User: The target is a lipocalin-like domain-containing protein from Gammaproteobacteria.

Target sequence: MSEKIDDFRFVHVSNTYSQNAEGQLVSQVNMKSETDMAVYGEVWSTLTFLQNYETPDAESGEVSFAGEAFHSDGTKTIGFQKGTWKKAGNHVWELEMVGKDSREGDLKTVSRISLETLIWEGSVFRL

Starting nanobody, numbered sequentially along the chain: EVQLQESGGGLVQAGGSLRLSCAASGSLSGVLYAGWYRQAPGKQREVVAVIFLGDNTEYVDSVKGRFTISRDNAKNTVYLQMNSLKPEDTAVYYCNVGGVSYGLSDEWGKGTLVTVSS

Predicted starting complex, target first:
């Protein structure tokens, strides 16, 4: 049974786009914590989406996360996650990811990101 | 702000079934996960079942194979189907939802009492 350990609300910073060797659009969405998280403190992160040229309106796809947390005591945490996104409204996507970080170990997150609000928010569960 | 109301509890003999309902006052479309919890007399509240996005579910070991959590967003309702009930399942059952800011998960309702007789 997964244990909820934190909630988060991240604000948008910037996007970076490139094309990978497979010809996919690589969308890197840079986000940071709006206010300090209870467990993680201040977090800076990138969500990476892969999109196929032939199917720009796909209903679901792959997403990954990479980020680092800066704690008030001066220590850091590094984390990575992979998972899926699914359309959940007009430029709104639901994300489910699993991964790990260097402090809490194995994790699951469930979240939503909206282009209209520029907010990524969700909950963190320890596995 | 979403308010939750539990119903469907009652007295049932061991081996019987009940279906609990958790009606929301508003839309559940923004909810990232929902759960059923229970508190037996003299014990702390424990998680029973959780349903996540994509309808992935998790259960405490003591109820696996007997209980099923589900949700119906059209009816703004979360359900717990409880089969093969045991006296050890006797508790007040609560629902809650999460993953949306608004303090919703900090407020517990009165719950619905389930009593399983031997």
């Amino acid at each position: 049974m997964s244990e909820k350990i934190d909630d988060f609300r991240f604000v948008h910073v910037s996007n970076t786009y490139s094309q990978n060797a497979e010809g996919q659009l690589v969308s890197q969405v840079n986000m940071k914590s709006e206010t300090d998280m209870a467990v993680y403190g201040e977090v800076w992160s990138t969500l990476t989406f892969l999109q196929n040229y032939e199917t720009p309106d796909a209903e679901s796809g792959e997403v990954s996360f990479a980020g680092e947390a800066f704690h008030s005591d001066g220590t850091k945490t590094i984390g990575f996650q992979k998972g899926t996104w699914k359309k959940a409204g007009n430029h709104v996507w639901e994300l489910e990811m699993v991964g790990k970080d260097s402090r809490e170990g194995d994790l699951k997150t469930v979240s939503r990101i909206s282009l209209e609000t520029l907010i990524w928010e969700g909950s963190v569960f320890r596995l | 702000e979403v308010q939750l109301q539990e119903s469907g509890g009652g007295l049932v003999q061991a081996g019987g079934s009940l279906r609990l309902s958790c009606a929301a006052s508003g839309s559940l479309s923004g909810v990232l996960y929902a759960g059923w919890y229970r508190q037996a007399p003299g014990k702390q509240r424990e998680v029973v079942a959780v349903i996540f996005l994509g309808d992935n579910t998790e259960y405490v070991d003591s109820v696996k194979g007997r209980f099923t959590i589900s949700r119906d967003n059209a009816k703004n309702t979360v359900y717990l189907q409880m089969n093969s009930l045991k006296p050890e399942d006797t508790a007040v059952y609560y629902c809650n939802v999460g993953g949306v800011s608004y303090g919703l998960s900090d407020e517990w309702g009165k719950g619905t009492l389930v009593t399983v007789s031997s």

Reply: All structures and binding effects here are computed predictions rather than experimental measurements.

User: Weaker or stronger in the first trial: the binder with G30D+N56I+Y59F?

Reply: Weaker, by prediction, so the start remains the incumbent. In CDR1, Asp30 rests against target Arg112 without the backbone hydrogen bond Gly30 makes. In CDR2, Ile56 cannot reproduce Asn56's hydrogen bond to target Glu96, while position 59 still only grazes target Met1. Either lost bond could matter.

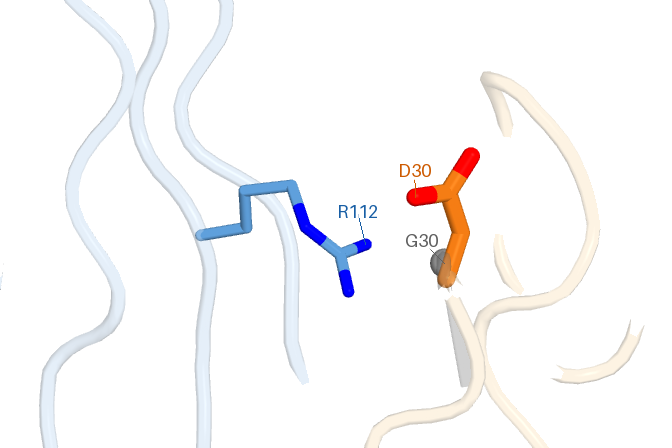
G30D beside target Arg112, with the old side chain gray, the new one orange and target residues blue. Here and below, any dashes link polar atoms that lie close in one sampled model; the discussion ignores those that don't recur across predictions.

User: Which better describes Y33W+E58A: a stronger binder than the incumbent, or a weaker one?

Reply: A far weaker one in the predictions, with no reliable placement. The incumbent's Tyr33 hydrogen-bonds to target Lys4 and lies against Ser123 and Phe125. Its Glu58 hydrogen-bonds to target Ser2 and forms a salt bridge with Lys108. Tryptophan lacks the hydroxyl and alanine the carboxylate, so both changes are suspect.

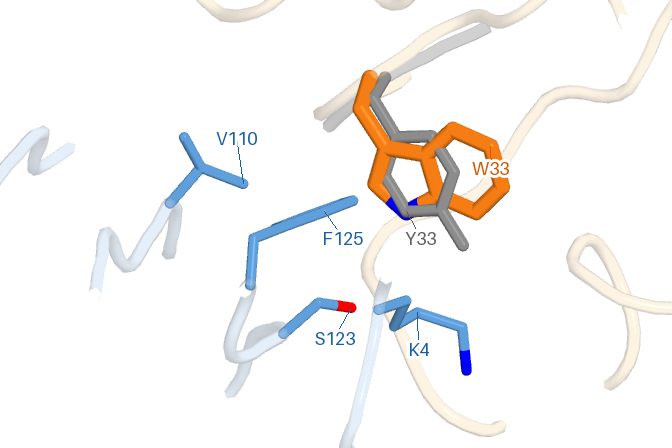
Y33W with target Lys4, Ser123 and Phe125.

User: Can L32M+G99L+S101A be regarded as beneficial for engaging the target?

Reply: No, it is predicted to be highly detrimental, leaving the binding mode uncertain. The incumbent's Leu32 nestles against target Val110, Ser111, Arg112 and Gly122, where methionine may fit less well. Gly99 and Ser101 in CDR3 have no consistent contacts, though replacing glycine could restrict that loop.

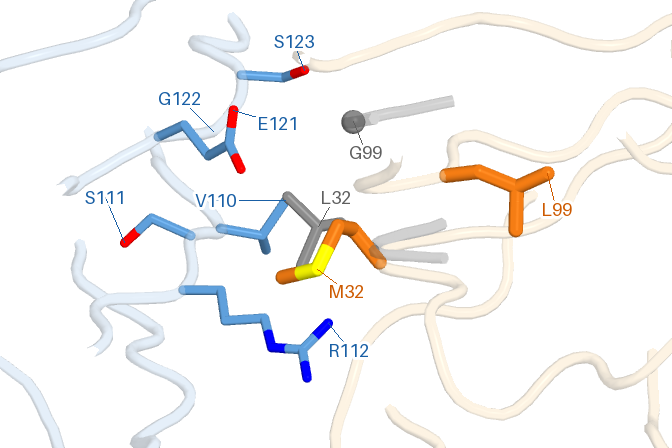
L32M+G99L near target Val110, Arg112 and Gly122.

User: Is L32E+F52L+S105N an upgrade or a downgrade?

Reply: A large predicted downgrade, with no dependable docking. Glu32 brings charge to leucine's site beside target Val110, and Leu52 removes the CDR2 ring that covers target Val110 and Phe125. Both plausibly spoil hydrophobic packing. The binder's Ser105 has no regular contact to lose.

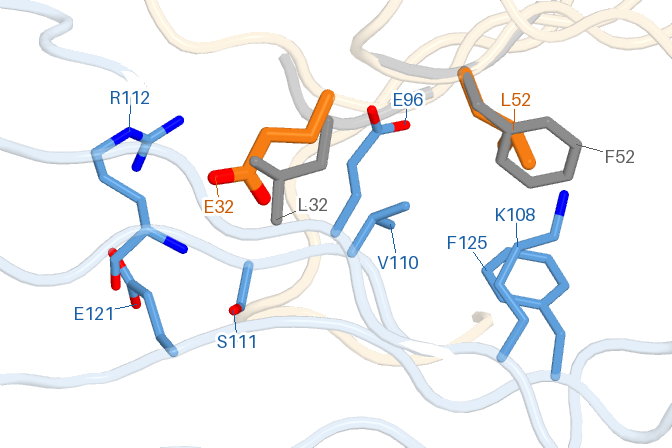
L32E+F52L laid onto the earlier pose, near target Val110, Arg112 and Phe125.

User: If we make Y33L+F52V, do we lose affinity?

Reply: Yes, predicted affinity falls sharply, and no convincing complex emerges. The binder gives up both rings that meet target Phe125, along with the hydrogen bond to Lys4. Smaller aliphatic side chains probably cannot cover that surface.

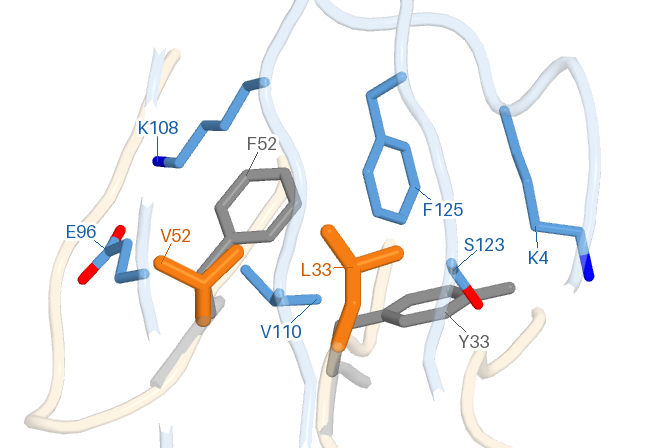
Y33L+F52V with target Lys4, Val110 and Phe125.

User: With V31Y+Y59R+G99T, would the complex be more or less stable?

Reply: Much less stable, as modelled, with the binder's position unresolved. Its Val31 only skims target Arg112, Tyr59 only skims target Met1, and Gly99 has no lasting contact, so the old contacts do not explain this.

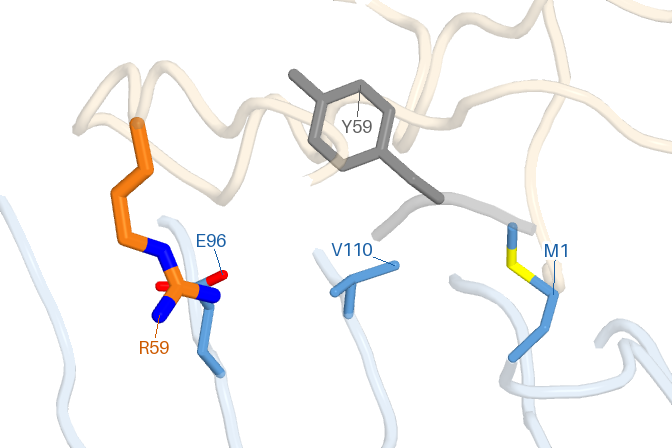
Y59R laid onto the earlier pose, with target Met1, Glu96 and Val110.

User: Weaker or stronger: the binder with L53I+G54L?

Reply: Stronger, by prediction, and it becomes the incumbent. In CDR2, Ile53 keeps leucine's contacts with target Glu94 and Val110 but leaves Glu96. Where Gly54 hardly reaches the target, Leu54 spreads across its Thr84, Lys86, Glu94, Leu95 and Glu96. Even charged residues offer carbon stems to lean on, and this extra coverage probably outweighs binder Leu32 slipping off target Arg112.

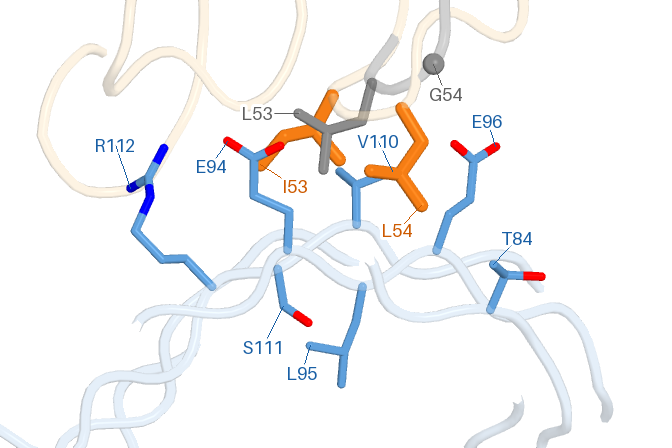
L53I+G54L among target Thr84, Glu94, Leu95, Glu96 and Val110.

User: Is Y59V+S101G+Y102G a stronger binder than that incumbent, or a weaker one?

Reply: A stronger one in the predictions, so these changes carry forward too. Val59 and Gly102 only brush target Met1 and Glu121 respectively, and Gly101 stays unengaged. However, the backbone of binder Gly99 now hydrogen-bonds to target Arg112, and binder Leu104 settles on target Glu121. The added glycines may let CDR3 bend toward the surface.

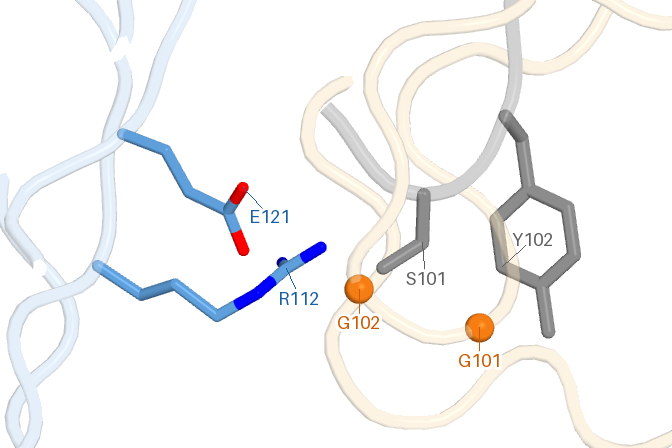
Y102G+S101G near target Arg112 and Glu121, with the old binder laid onto the new pose.

User: Can Y33E+F52A be regarded as beneficial?

Reply: No, it is computed to be severely detrimental, without a trustworthy pose. In the incumbent, Tyr33 engages target Lys4 and Phe125, while Phe52 covers target Lys108, Val110 and Phe125. Glutamate could in principle pair with Lys4, but that seems a poor trade for the aromatic packing.

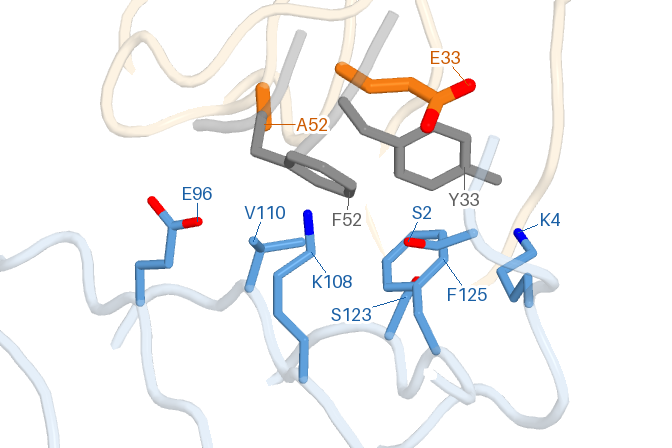
F52A+Y33E with target Lys4, Lys108, Val110 and Phe125.

User: Is N56S+E58D+V100A an upgrade or a downgrade?

Reply: A predicted upgrade, and the new incumbent. Ser56 hydrogen-bonds to target Lys108 as well as asparagine's partner, Glu96. The shorter Asp58 keeps its hold on target Met1 and Ser2 but loses the Lys108 salt bridge. Position 100 remains unengaged.

Target Glu96 also gains packing from binder Ile53 and a backbone hydrogen bond from binder Asp55, and binder Leu32 returns to target Arg112. A closer CDR2 fit may compensate for the lost bridge, and for another lost between binder Asp106 and target Lys4.

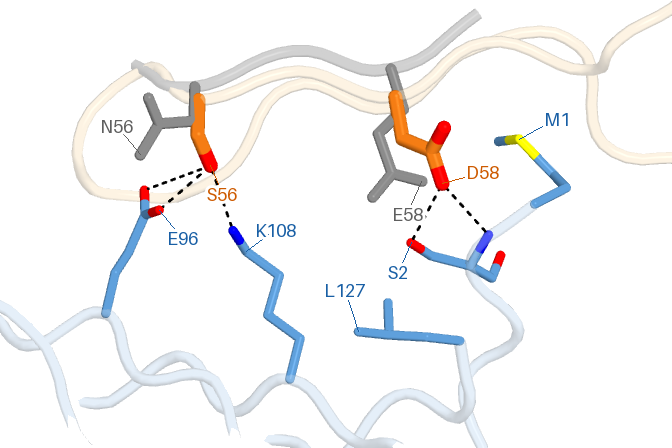
E58D+N56S with target Met1, Ser2, Glu96 and Lys108.

User: If we make V31M+S56A+D58N, do we lose affinity?

Reply: Yes, predicted affinity falls. Without a hydroxyl, Ala56 loses the hydrogen bonds to target Glu96 and Lys108. Asn58 still bonds to target Ser2, but no longer to its backbone, and Met31 merely grazes target Arg112. Binder Ile53 and Asp55 also release target Glu96, suggesting a looser CDR2.

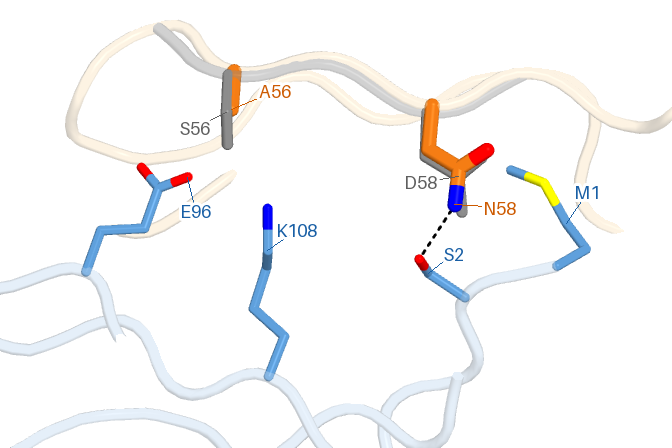
D58N+S56A with target Ser2, Glu96 and Lys108.

User: With L54F+L104V, would the complex be more or less stable?

Reply: About equally stable, as modelled, so the incumbent stays. Phe54 keeps most of leucine's footprint but loses target Thr84 and the backbone bond to Glu96, which binder Ile53 and Asp55 also leave. Val104 adds target Asp7 to leucine's Glu121 and Gly122, and binder Asp106 regains its bridge to target Lys4. Gains and losses seem to cancel.

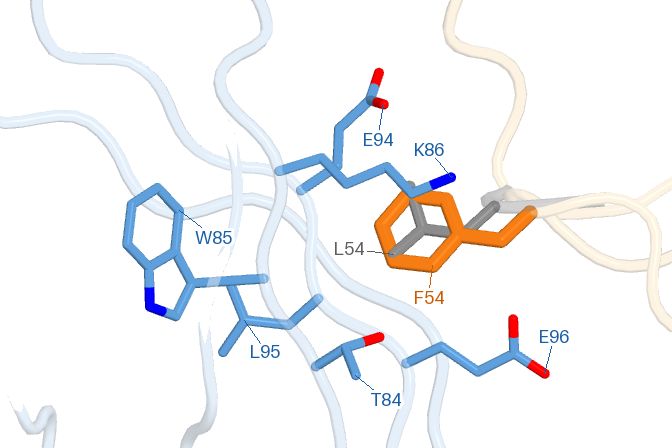
L54F among target Thr84, Lys86, Glu94 and Glu96.

User: Weaker or stronger: the binder with I53T+G99S?

Reply: Weaker, by prediction. Thr53 keeps target Val110 and hydrogen-bonds to Glu94, but gives up isoleucine's packing on Glu94 and Glu96. Ser99 lacks glycine's faint contact with target Arg112. Binder Ala100 and Gly101 pick up target Glu121, yet binder Gly30 and Leu32 lose Arg112. The new bonds apparently do not repay these losses.

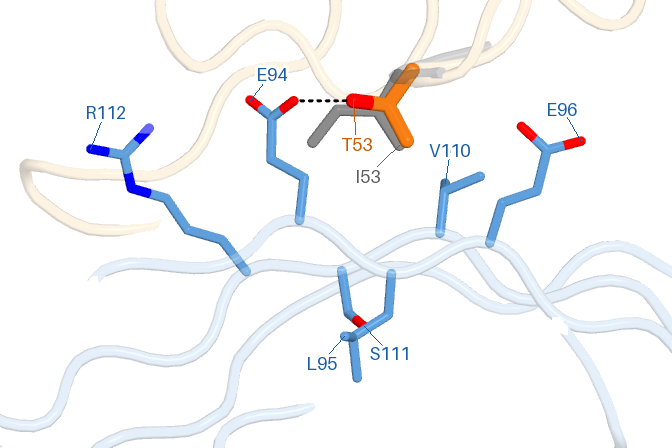
I53T with target Glu94, Glu96 and Val110.

User: Is L54I+S56N a stronger binder than the incumbent, or a weaker one?

Reply: A far weaker one in the predictions. Ile54, branched nearer the backbone, keeps target Lys86 and Glu96 but misses Thr84, Glu94 and Leu95. Asn56 bonds to target Glu96 but not Lys108, and binder Leu32 leaves target Arg112 and Gly122. Since earlier incumbents carry Asn56, isoleucine's shape is the likelier culprit, though it is not tested alone.

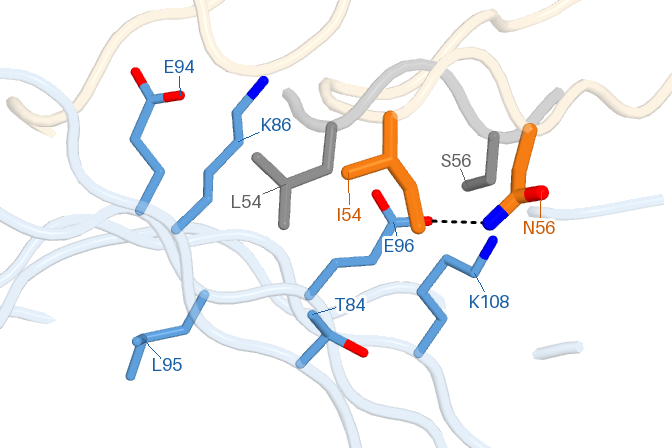
L54I+S56N with target Thr84, Lys86, Glu94, Glu96 and Lys108.

User: Can L32I+F52L+L54F be regarded as beneficial?

Reply: No, it is predicted to be very detrimental, with no credible binding mode. Phe54 is tolerated alongside Val104, so suspicion falls more on reshaping binder Leu32 and removing Phe52's ring, both of which sit against target Val110.

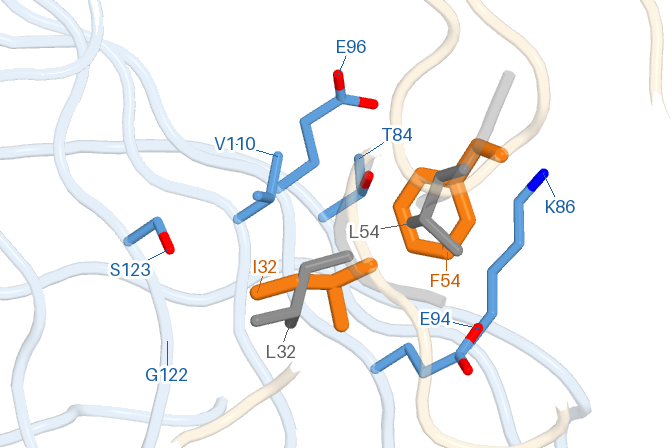
L54F+L32I with target Lys86, Glu96, Val110 and Gly122.

User: Is V59E+L104M an upgrade or a downgrade?

Reply: A predicted downgrade. Glu59, like valine, scarcely meets target Met1, while Met104 loses leucine's packing on target Glu121 and Gly122. Binder Ala100 reaches Glu121, but binder Leu32 and Gly103 let go of target Arg112. Flexible methionine may anchor CDR3 less well.

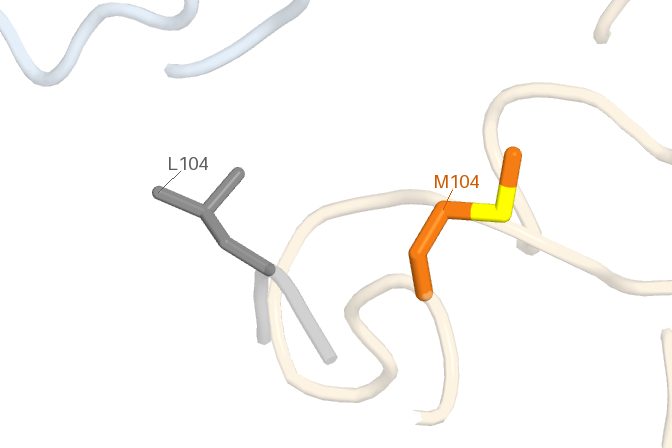
L104M with the old binder laid onto the new pose and no target residue close enough to draw.

User: Which design is best overall, and what does this target want?

Reply: The incumbent combining L53I+G54L, Y59V+S101G+Y102G and N56S+E58D+V100A. It is predicted to bind far better than the start, with a confidently modelled interface.

Final sequence: EVQLQESGGGLVQAGGSLRLSCAASGSLSGVLYAGWYRQAPGKQREVVAVIFILDSTDVVDSVKGRFTISRDNAKNTVYLQMNSLKPEDTAVYYCNVGGAGGGLSDEWGKGTLVTVSS

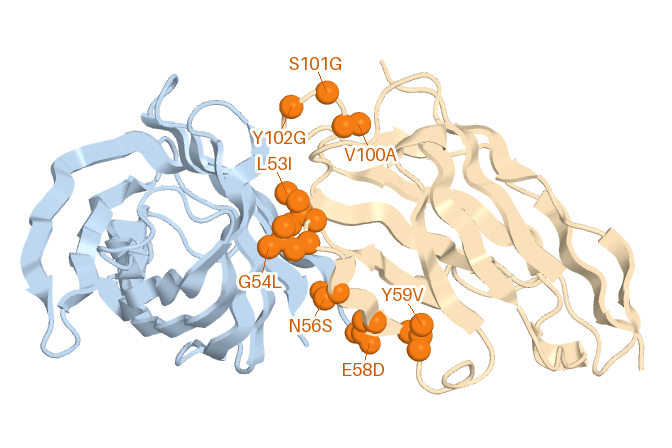
The whole final complex, with the target pale blue, the binder pale orange and side chains that differ from the start as orange spheres.

The predictions favor keeping binder Leu32, Tyr33 and Phe52 over the target strands bearing Val110 and Phe125. Every variant that replaces any of them fares far worse, although changes always come in groups.

In CDR2, they favor hydrophobic Ile53 and Leu54 across target Glu94 and Glu96, a small hydroxyl at 56 linking target Glu96 and Lys108, and aspartate at 58 for target Ser2. Backbone bonds from binder Gly30 and Gly103 hold target Arg112, and a glycine-rich CDR3 appears to help place Leu104, or perhaps valine, against target Glu121 and Gly122.

They argue against losing the aromatic rings at 33 and 52, making 56 nonpolar, or introducing threonine at 53, isoleucine at 54 or methionine at 104.